Student: The target, a putative cold-shock DNA-binding protein, exposes phenylalanines on its strands, bordered by charged side chains. How does a binder cover those greasy rings while accommodating the charges?

The target sequence is: MPTGTVKFFNEDKGFGFITPENGGTDVFVHVSALQRGGTLKEGQKVSYELGQDRKTGKSKAENVSAL

The starting 82-residue minibinder is: MKEEEKLSEEGRERIVREARRAIRQMPDMPPWEKDILESAVELLLAGSESRRERIELFYMILKQFLNDKEFEYLKRIIRKLQ

Structure prediction before any mutation:
């Protein structure tokens, strides 16, 4: 079960990046992936599932929950 | 001093408009991703924080959504200011 900490979050545009707990590359997150809606903030701990962008294959966070 | 600042602001706006035009023309991209890319360009050009960190964040955002050709094209537009 992937978990991590929000590294950066732009509240106006609703996106940011998650630093994985176990290391690795940062994971993109958009507020539309939050299970309960709302927003995130820098330093917030979250759990998430890994998905990927269709165009680029880059990882993105899905079904994100604040911890 | 004012003229230098005004010239810099006009240069920034021109680059932002050019970048936004390029982003709008990119295929297979929903509008919300285009909005994020445009905001990344604006953040990169803001002059109040560490340029190194802003540049790294900018490239992370671009690489999330852009293929190699699109990335290099937009990067070339932005380099005109640097």
């Amino acid at each position: 079960m992937p978990t991590g900490t929000v590294k950066f979050f732009n509240e106006d545009k609703g996106f940011g990046f998650i630093t994985p707990e176990n290391g690795g590359t940062d994971v993109f997150v958009h507020v539309s992936a939050l299970q309960r809606g709302g927003t995130l903030k820098e330093g917030q701990k979250v759990s998430y599932e890994l998905g990927q962008d269709r165009k680029t294959g880059k990882s993105k966070a899905e079904n994100v929950s604040a911890l | 001093m004012k003229e230098e600042e005004k010239l810099s602001e006009e240069g920034r706006e021109r680059i932002v408009r050019e970048a936004r035009r390029a982003i709008r023309q990119m295929p297979d991209m929903p509008p919300w991703e285009k909005d994020i890319l445009e905001s990344a360009v604006e953040l990169l050009l803001a002059g109040s924080e560490s340029r190194r960190e802003r540049i790294e964040l900018f490239y992370m955002i671009l690489k999330q959504f852009l293929n190699d050709k699109e990335f290099e094209y937009l990067k070339r537009i932005i380099r005109k200011l640097q």

Tutor: We can compare each mutant with the parent sequence, meaning the best design so far. All structures and binding effects here are computed predictions, not laboratory measurements.

Student: Binder Glu33 lies near the target's like-charged Asp53, Met60 touches target Phe17, and Ile61 touches target Phe15 and Phe17. Does Glu33Lys + Met60Leu + Ile61Val hold the target more firmly?

Tutor: No, far less firmly in the prediction. No reliable binding arrangement emerges, so contacts cannot identify the culprit.

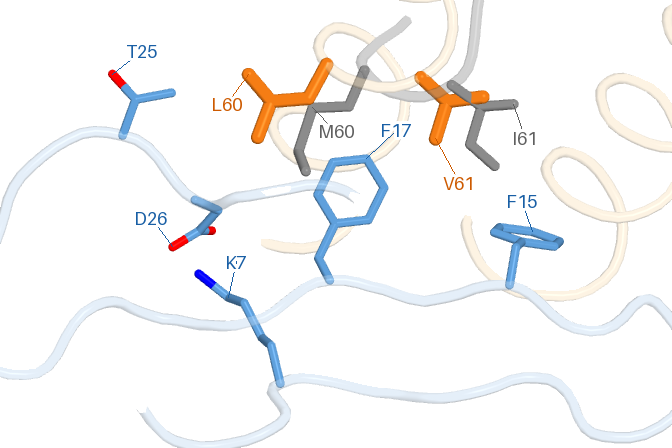
Met60Leu and Ile61Val near target Phe15 and Phe17, with old side chains gray, new ones orange and target residues blue. Throughout, dashed lines are the polar contacts of just the one model drawn; the text counts only contacts that most of the models share.

Student: What affinity change is expected for Met29Lys + Asp35Leu + Met60Arg? The old residues graze target Lys55, graze Lys13 and cover Phe17, respectively.

Tutor: A large predicted decrease, with no dependable placement. Putting charge against an aromatic patch flanked by lysines may be costly.

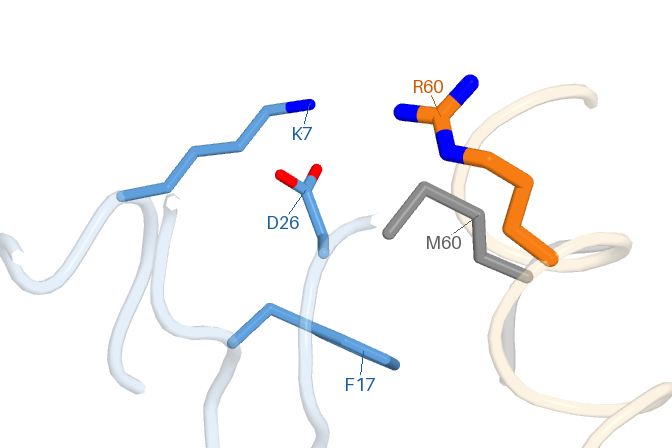
Met60Arg, overlaid on the parent's pose, near target Lys7, Phe17 and Asp26.

Student: Does Met60Phe + Glu70Asn tighten or loosen the modelled complex? Besides the methionine on target Phe17, it replaces the salt-bridge partner of target Lys55.

Tutor: It loosens the modelled complex greatly, leaving its geometry uncertain. A rigid ring may fit worse than flexible methionine, or the missing charge may matter.

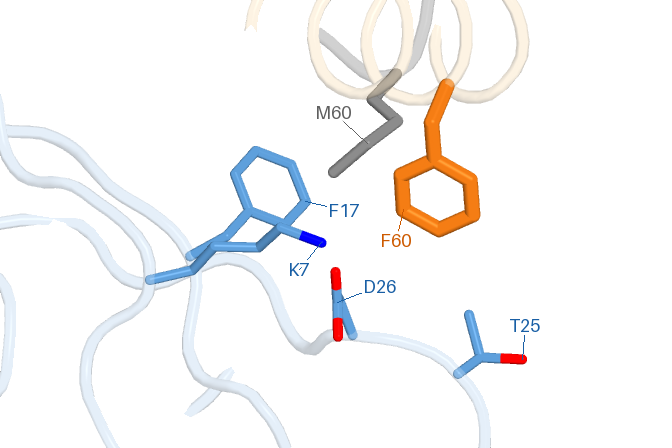
Met60Phe near target Lys7, Phe17 and Asp26.

Student: Binder Ile36 rests on target Phe15 and Phe28, and Leu57 on target Phe8 and Phe17. Would binding suffer with Ile36Leu + Leu57Gln?

Tutor: Yes, predicted binding suffers badly, and no convincing complex forms. Polar glutamine probably covers rings poorly, though leucine's different branching could contribute.

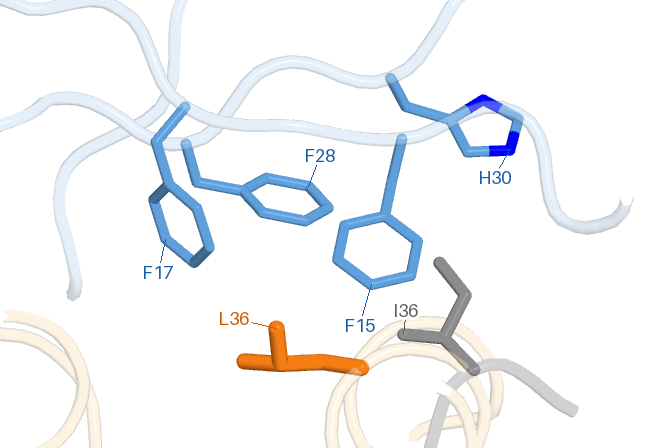
Ile36Leu near target Phe15, Phe17 and Phe28.

Student: Ile36Thr + Leu43Lys changes that same isoleucine and a leucine without steady target contact. Is the grip firmer?

Tutor: No, the computed grip is far weaker, with no settled orientation. Threonine may bury an unpartnered hydroxyl against the rings.

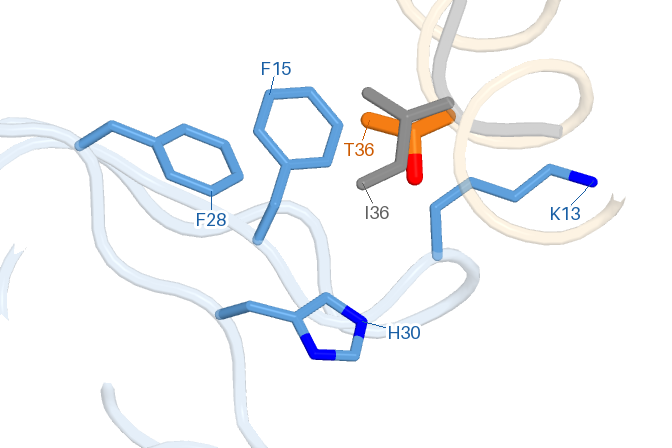
Ile36Thr near target Phe15, Phe28 and His30.

Student: And the expected affinity change for Met29Leu + Pro30Leu + Ile36Val? In the binder's loop, Met29 brushes target Lys55 and Pro30 has no lasting contact, while Ile36 meets the rings from helix 2.

Tutor: A predicted increase, making this the parent sequence. Val36 still covers target Phe15 and Phe28, and binder Glu42 gains a salt bridge to target Lys13. The smaller hydrophobe may seat the helix better, but the loop mutations could share the credit.

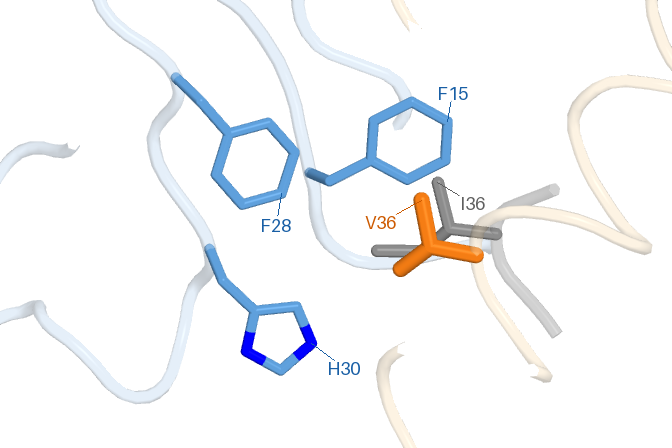
Ile36Val near target Phe15, Phe28 and His30.

Student: Does Asp28Pro + Val36Met + Glu42Ala + Lys63Phe tighten or loosen things? Alongside that valine and glutamate, it replaces Asp28, grazing target Lys55, and Lys63, grazing target Thr56 and Lys58.

Tutor: The modelled complex loosens sharply and has no trustworthy geometry. Methionine may crowd the rings, and alanine cannot form the salt bridge.

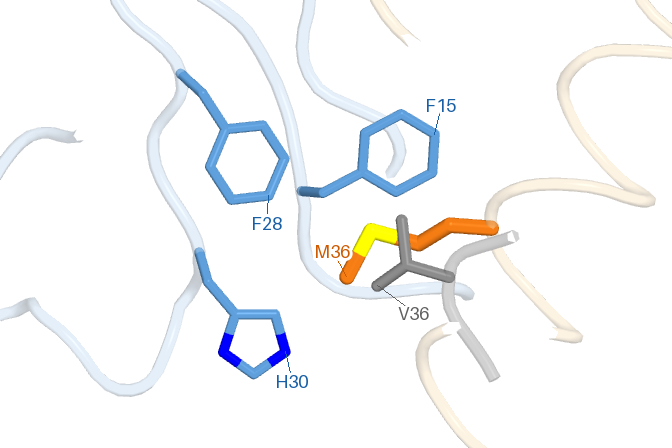
Val36Met near target Phe15, Phe28 and His30.

Student: Would Glu18Arg + Asn67Asp hurt binding? Binder Glu18 has no stable contact, and Asn67 skims target Lys55 and Thr56.

Tutor: No, predicted binding holds about steady, and the parent sequence stays. Arg18 remains unengaged and Asp67 still only skims, probably too peripheral to matter.

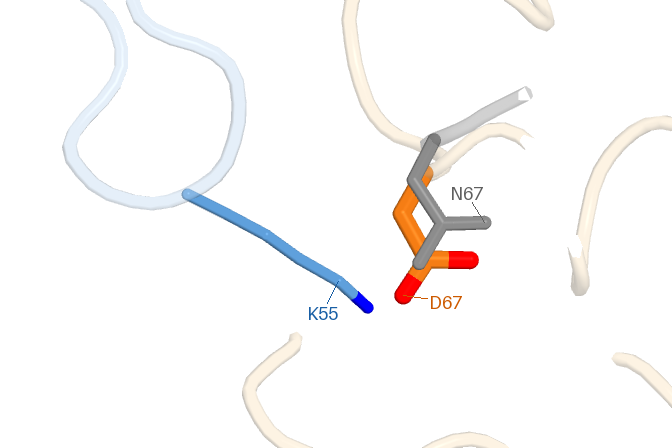
Asn67Asp near target Lys55.

Student: Binder Leu29 brushes target Lys55, Glu33 neighbors target Asp53, and Ile61 covers target Phe15 and Phe17. Does Leu29Trp + Glu33Tyr + Ile61Trp bind more firmly?

Tutor: No, much less firmly by prediction, without a credible docking. Tryptophan at 61 may be too bulky to let helix 3 settle.

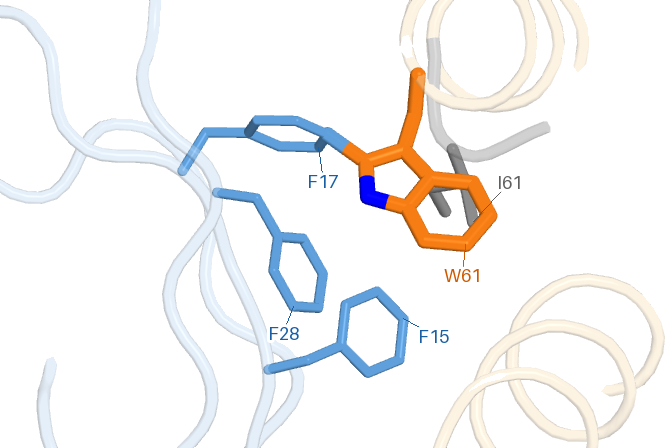
Ile61Trp near target Phe15, Phe17 and Phe28.

Student: What is expected of Pro27Val + Leu29Ile + Lys63Arg + Glu70Arg? Target Lys55 hydrogen-bonds to Pro27's backbone, brushes Leu29 and pairs with Glu70, while Lys63 skims target Thr56 and Lys58.

Tutor: A decrease in predicted affinity. Ile29 now leans on target Lys55 and Arg63 still skims, but Val27 and Arg70 disengage. The added packing apparently cannot repay the lost polar bonds.

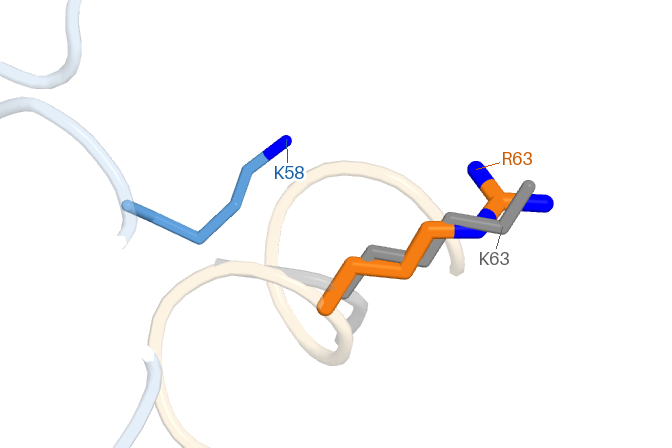
Lys63Arg near target Lys58.

Student: Does Trp32Gln + Ser39Gly + Leu57Ile + Ile61Val tighten or loosen the complex? Currently Trp32 touches target Phe28 and His30, Ser39 target Lys13, Leu57 target Phe8, and Ile61 target Phe15 and Phe17.

Tutor: It tightens the modelled complex and becomes the parent sequence. Gln32 touches target His30 and hydrogen-bonds to target Ser32, Gly39 hardly reaches target Lys13, and Ile57 and Val61 keep their rings. Binder Leu30 and Met60 gain packing against target Arg54 and Asp26, respectively, and binder Glu56 pairs with target Lys7. Smaller side chains may allow closer seating, though no single mutation is isolated.

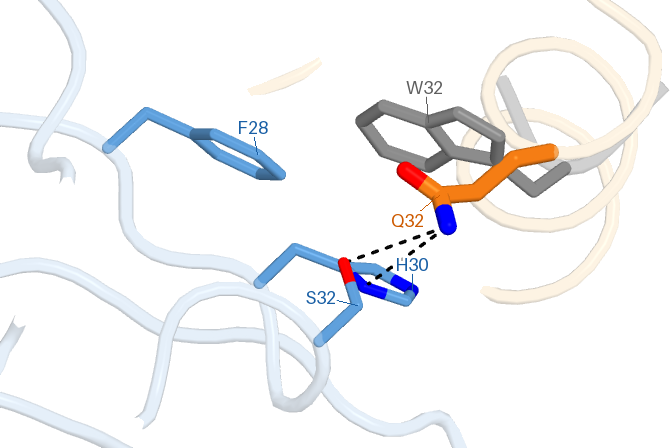
Trp32Gln near target Phe28, His30 and Ser32.

Student: Would binding suffer with Gln32Ala + Glu56His + Val61Ala + Lys63Arg? The first three make the contacts just described, and Lys63 now has a backbone hydrogen bond with target Lys58.

Tutor: Yes, predicted binding suffers. Ala32 loses contact, the other three only graze their partners, and binder Pro27 loses its bond to target Lys55. Alanine is probably too short to cover the rings.

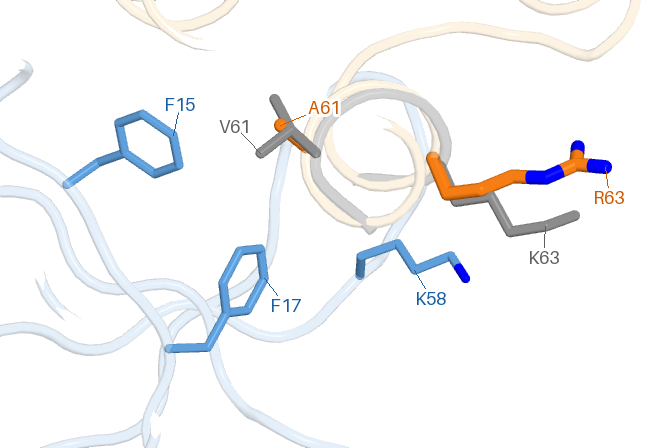
Val61Ala and Lys63Arg near target Phe15, Phe17 and Lys58.

Student: Does Gln32Trp + Phe65Leu give a firmer hold? Gln32 meets target His30 and Ser32, and Phe65 lies against target Phe28.

Tutor: Yes, the predicted hold is firmer, and this becomes the parent sequence. Trp32 spans target Phe28 and His30, while Leu65 merely brushes target Asp53, Lys55 and Thr56. The backbone bond to target Lys55 passes from binder Pro27 to Asp28, and binder Glu42 loses its salt bridge. Tryptophan's broad face may help, suggesting that its earlier removal was not the source of that gain.

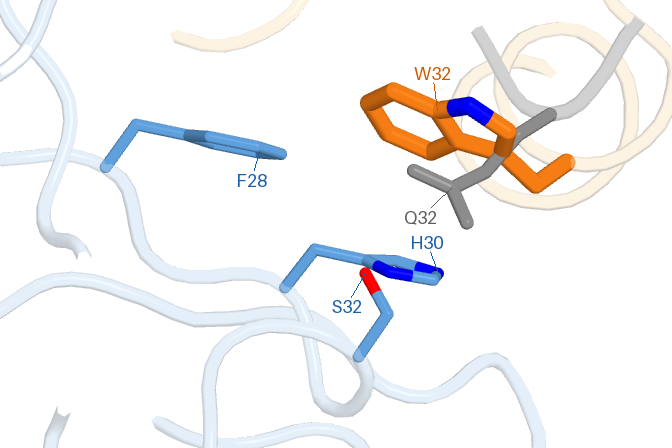
Gln32Trp near target Phe28, His30 and Ser32.

Student: Binder Asp35 grazes target Lys13, and Ile57 touches target Phe8. How should Asp35Glu + Ile57Leu change affinity?

Tutor: No predicted change to speak of, so neither mutation is kept. Glu35 still grazes, and Leu57 reaches target Phe17 as well as Phe8, without evident net benefit.

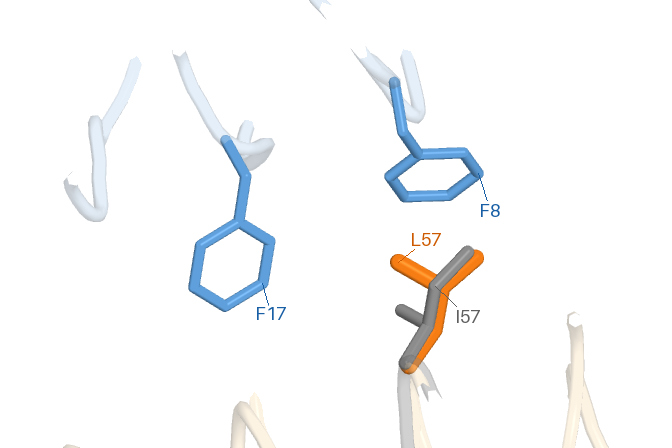
Ile57Leu near target Phe8 and Phe17.

Student: Is the complex tighter or looser with Asp28Met + Val36Ile + Leu43Met + Glu49Ala? Asp28 has backbone bonds to target Arg54 and Lys55, Val36 covers target Phe15 and Phe28, and Leu43 and Glu49 now touch target Phe8.

Tutor: Far looser in the model. Met28 keeps only the Lys55 bond, Met43 stays on its ring, and Ala49 disengages. Target Phe28 loses both Ile36 and Trp32, while target Arg54 loses Leu30 and Glu33, which pairs with target Lys55 instead. Isoleucine reaches Phe28 in the starting design, so this shift probably depends on the surrounding mutations.

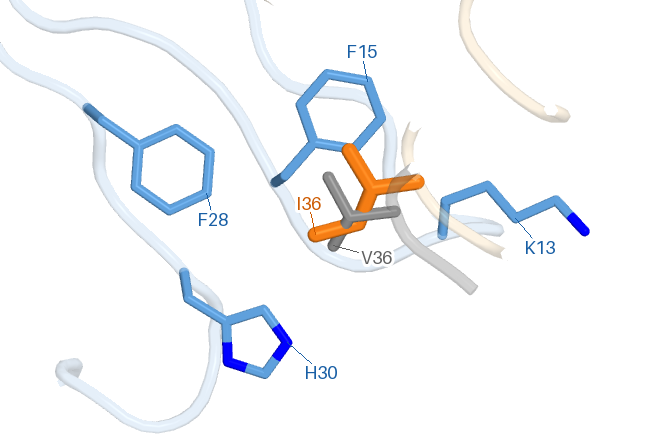
Val36Ile near target Phe15, Phe28 and His30.

Student: Would Glu33Trp + Glu49Trp + Gln64Gly harm binding? Glu33 pairs with target Arg54, and Glu49 touches target Phe8. Gln64 lies on target Phe28, with hydrogen bonds involving backbone atoms to target Thr56 and Ser59.

Tutor: Yes, severely in the prediction, with no reliable arrangement. Glycine removes a well-connected side chain and may weaken the helix, while the tryptophans could clash.

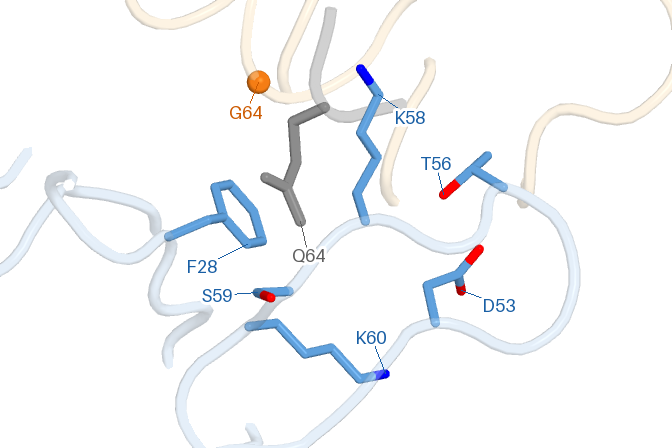
Gln64Gly near target Phe28, Thr56 and Ser59.

Student: Val36Glu + Leu65Tyr replaces the valine on target Phe15 and Phe28 and the leucine skimming target Asp53, Lys55 and Thr56. Is the target held more firmly?

Tutor: No, far less firmly as modelled, and the placement is unresolved. Burying a carboxylate against phenylalanines is a likely cost.

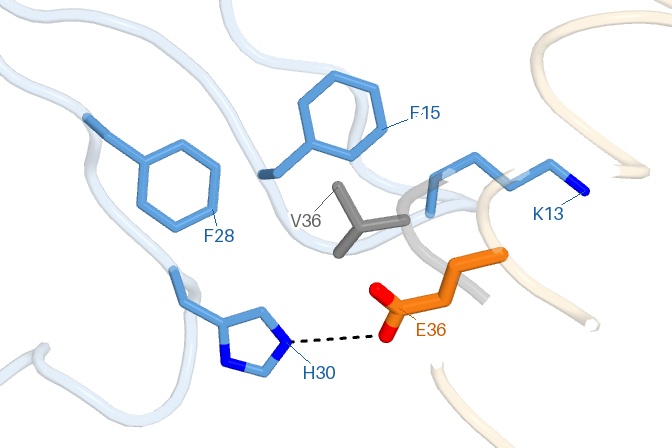
Val36Glu near target Lys13, Phe15 and Phe28.

Student: What affinity change is expected for Ile57Leu + Tyr73Arg? Ile57 touches target Phe8, and Tyr73, in helix 4, has no steady contact.

Tutor: A predicted increase, and both mutations are kept. Leu57 covers target Phe8 and Phe17, while Arg73 remains unengaged. The same leucine brings no gain alongside Asp35Glu, so contacts alone do not explain this.

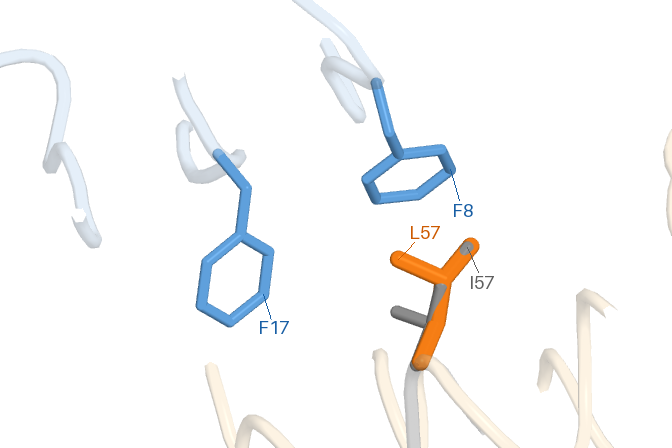
Ile57Leu near target Phe8 and Phe17.

Student: Which design is best overall?

Tutor: That last mutant, predicted to bind far better than the start. Its net mutations are Met29Leu + Pro30Leu + Ile36Val + Ser39Gly + Ile61Val + Phe65Leu + Tyr73Arg.

Its sequence is: MKEEEKLSEEGRERIVREARRAIRQMPDLLPWEKDVLEGAVELLLAGSESRRERIELFYMVLKQLLNDKEFERLKRIIRKLQ

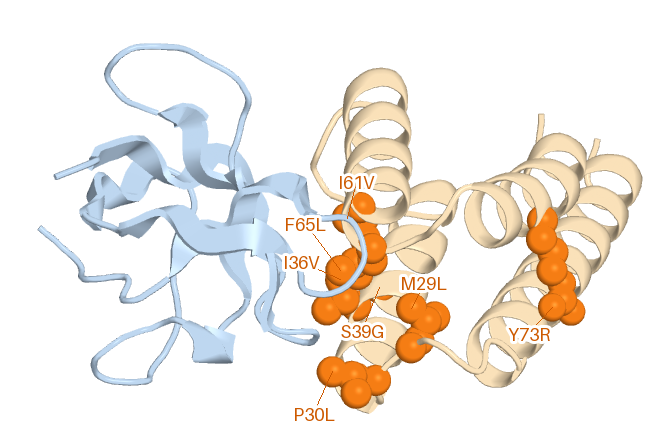
The final complex, with the target pale blue, the binder pale orange and side chains differing from the start as orange spheres.

Student: So what does this target want from a binder?

Tutor: The predictions favor a closely fitted hydrophobic face on helices 2 and 3. Compact valines at 36 and 61 sit over target Phe15, Phe17 and Phe28. Around them, binder Trp32 covers target Phe28 and His30, Leu43 and Leu57 meet target Phe8, and flexible Met60 covers target Phe17.

At the rim, they favor polar partners for the target's stretch from Arg54 to Ser59: hydrogen bonds from binder Gln64 and Asp28's backbone, and salt bridges from Glu33 and Glu70.

They disfavor polar or charged replacements over the rings, long side chains at 36, very large or tiny ones at 61, replacing Met60, and stripping the rim's bonds. Since every mutant combines mutations, these preferences for individual positions remain inferences.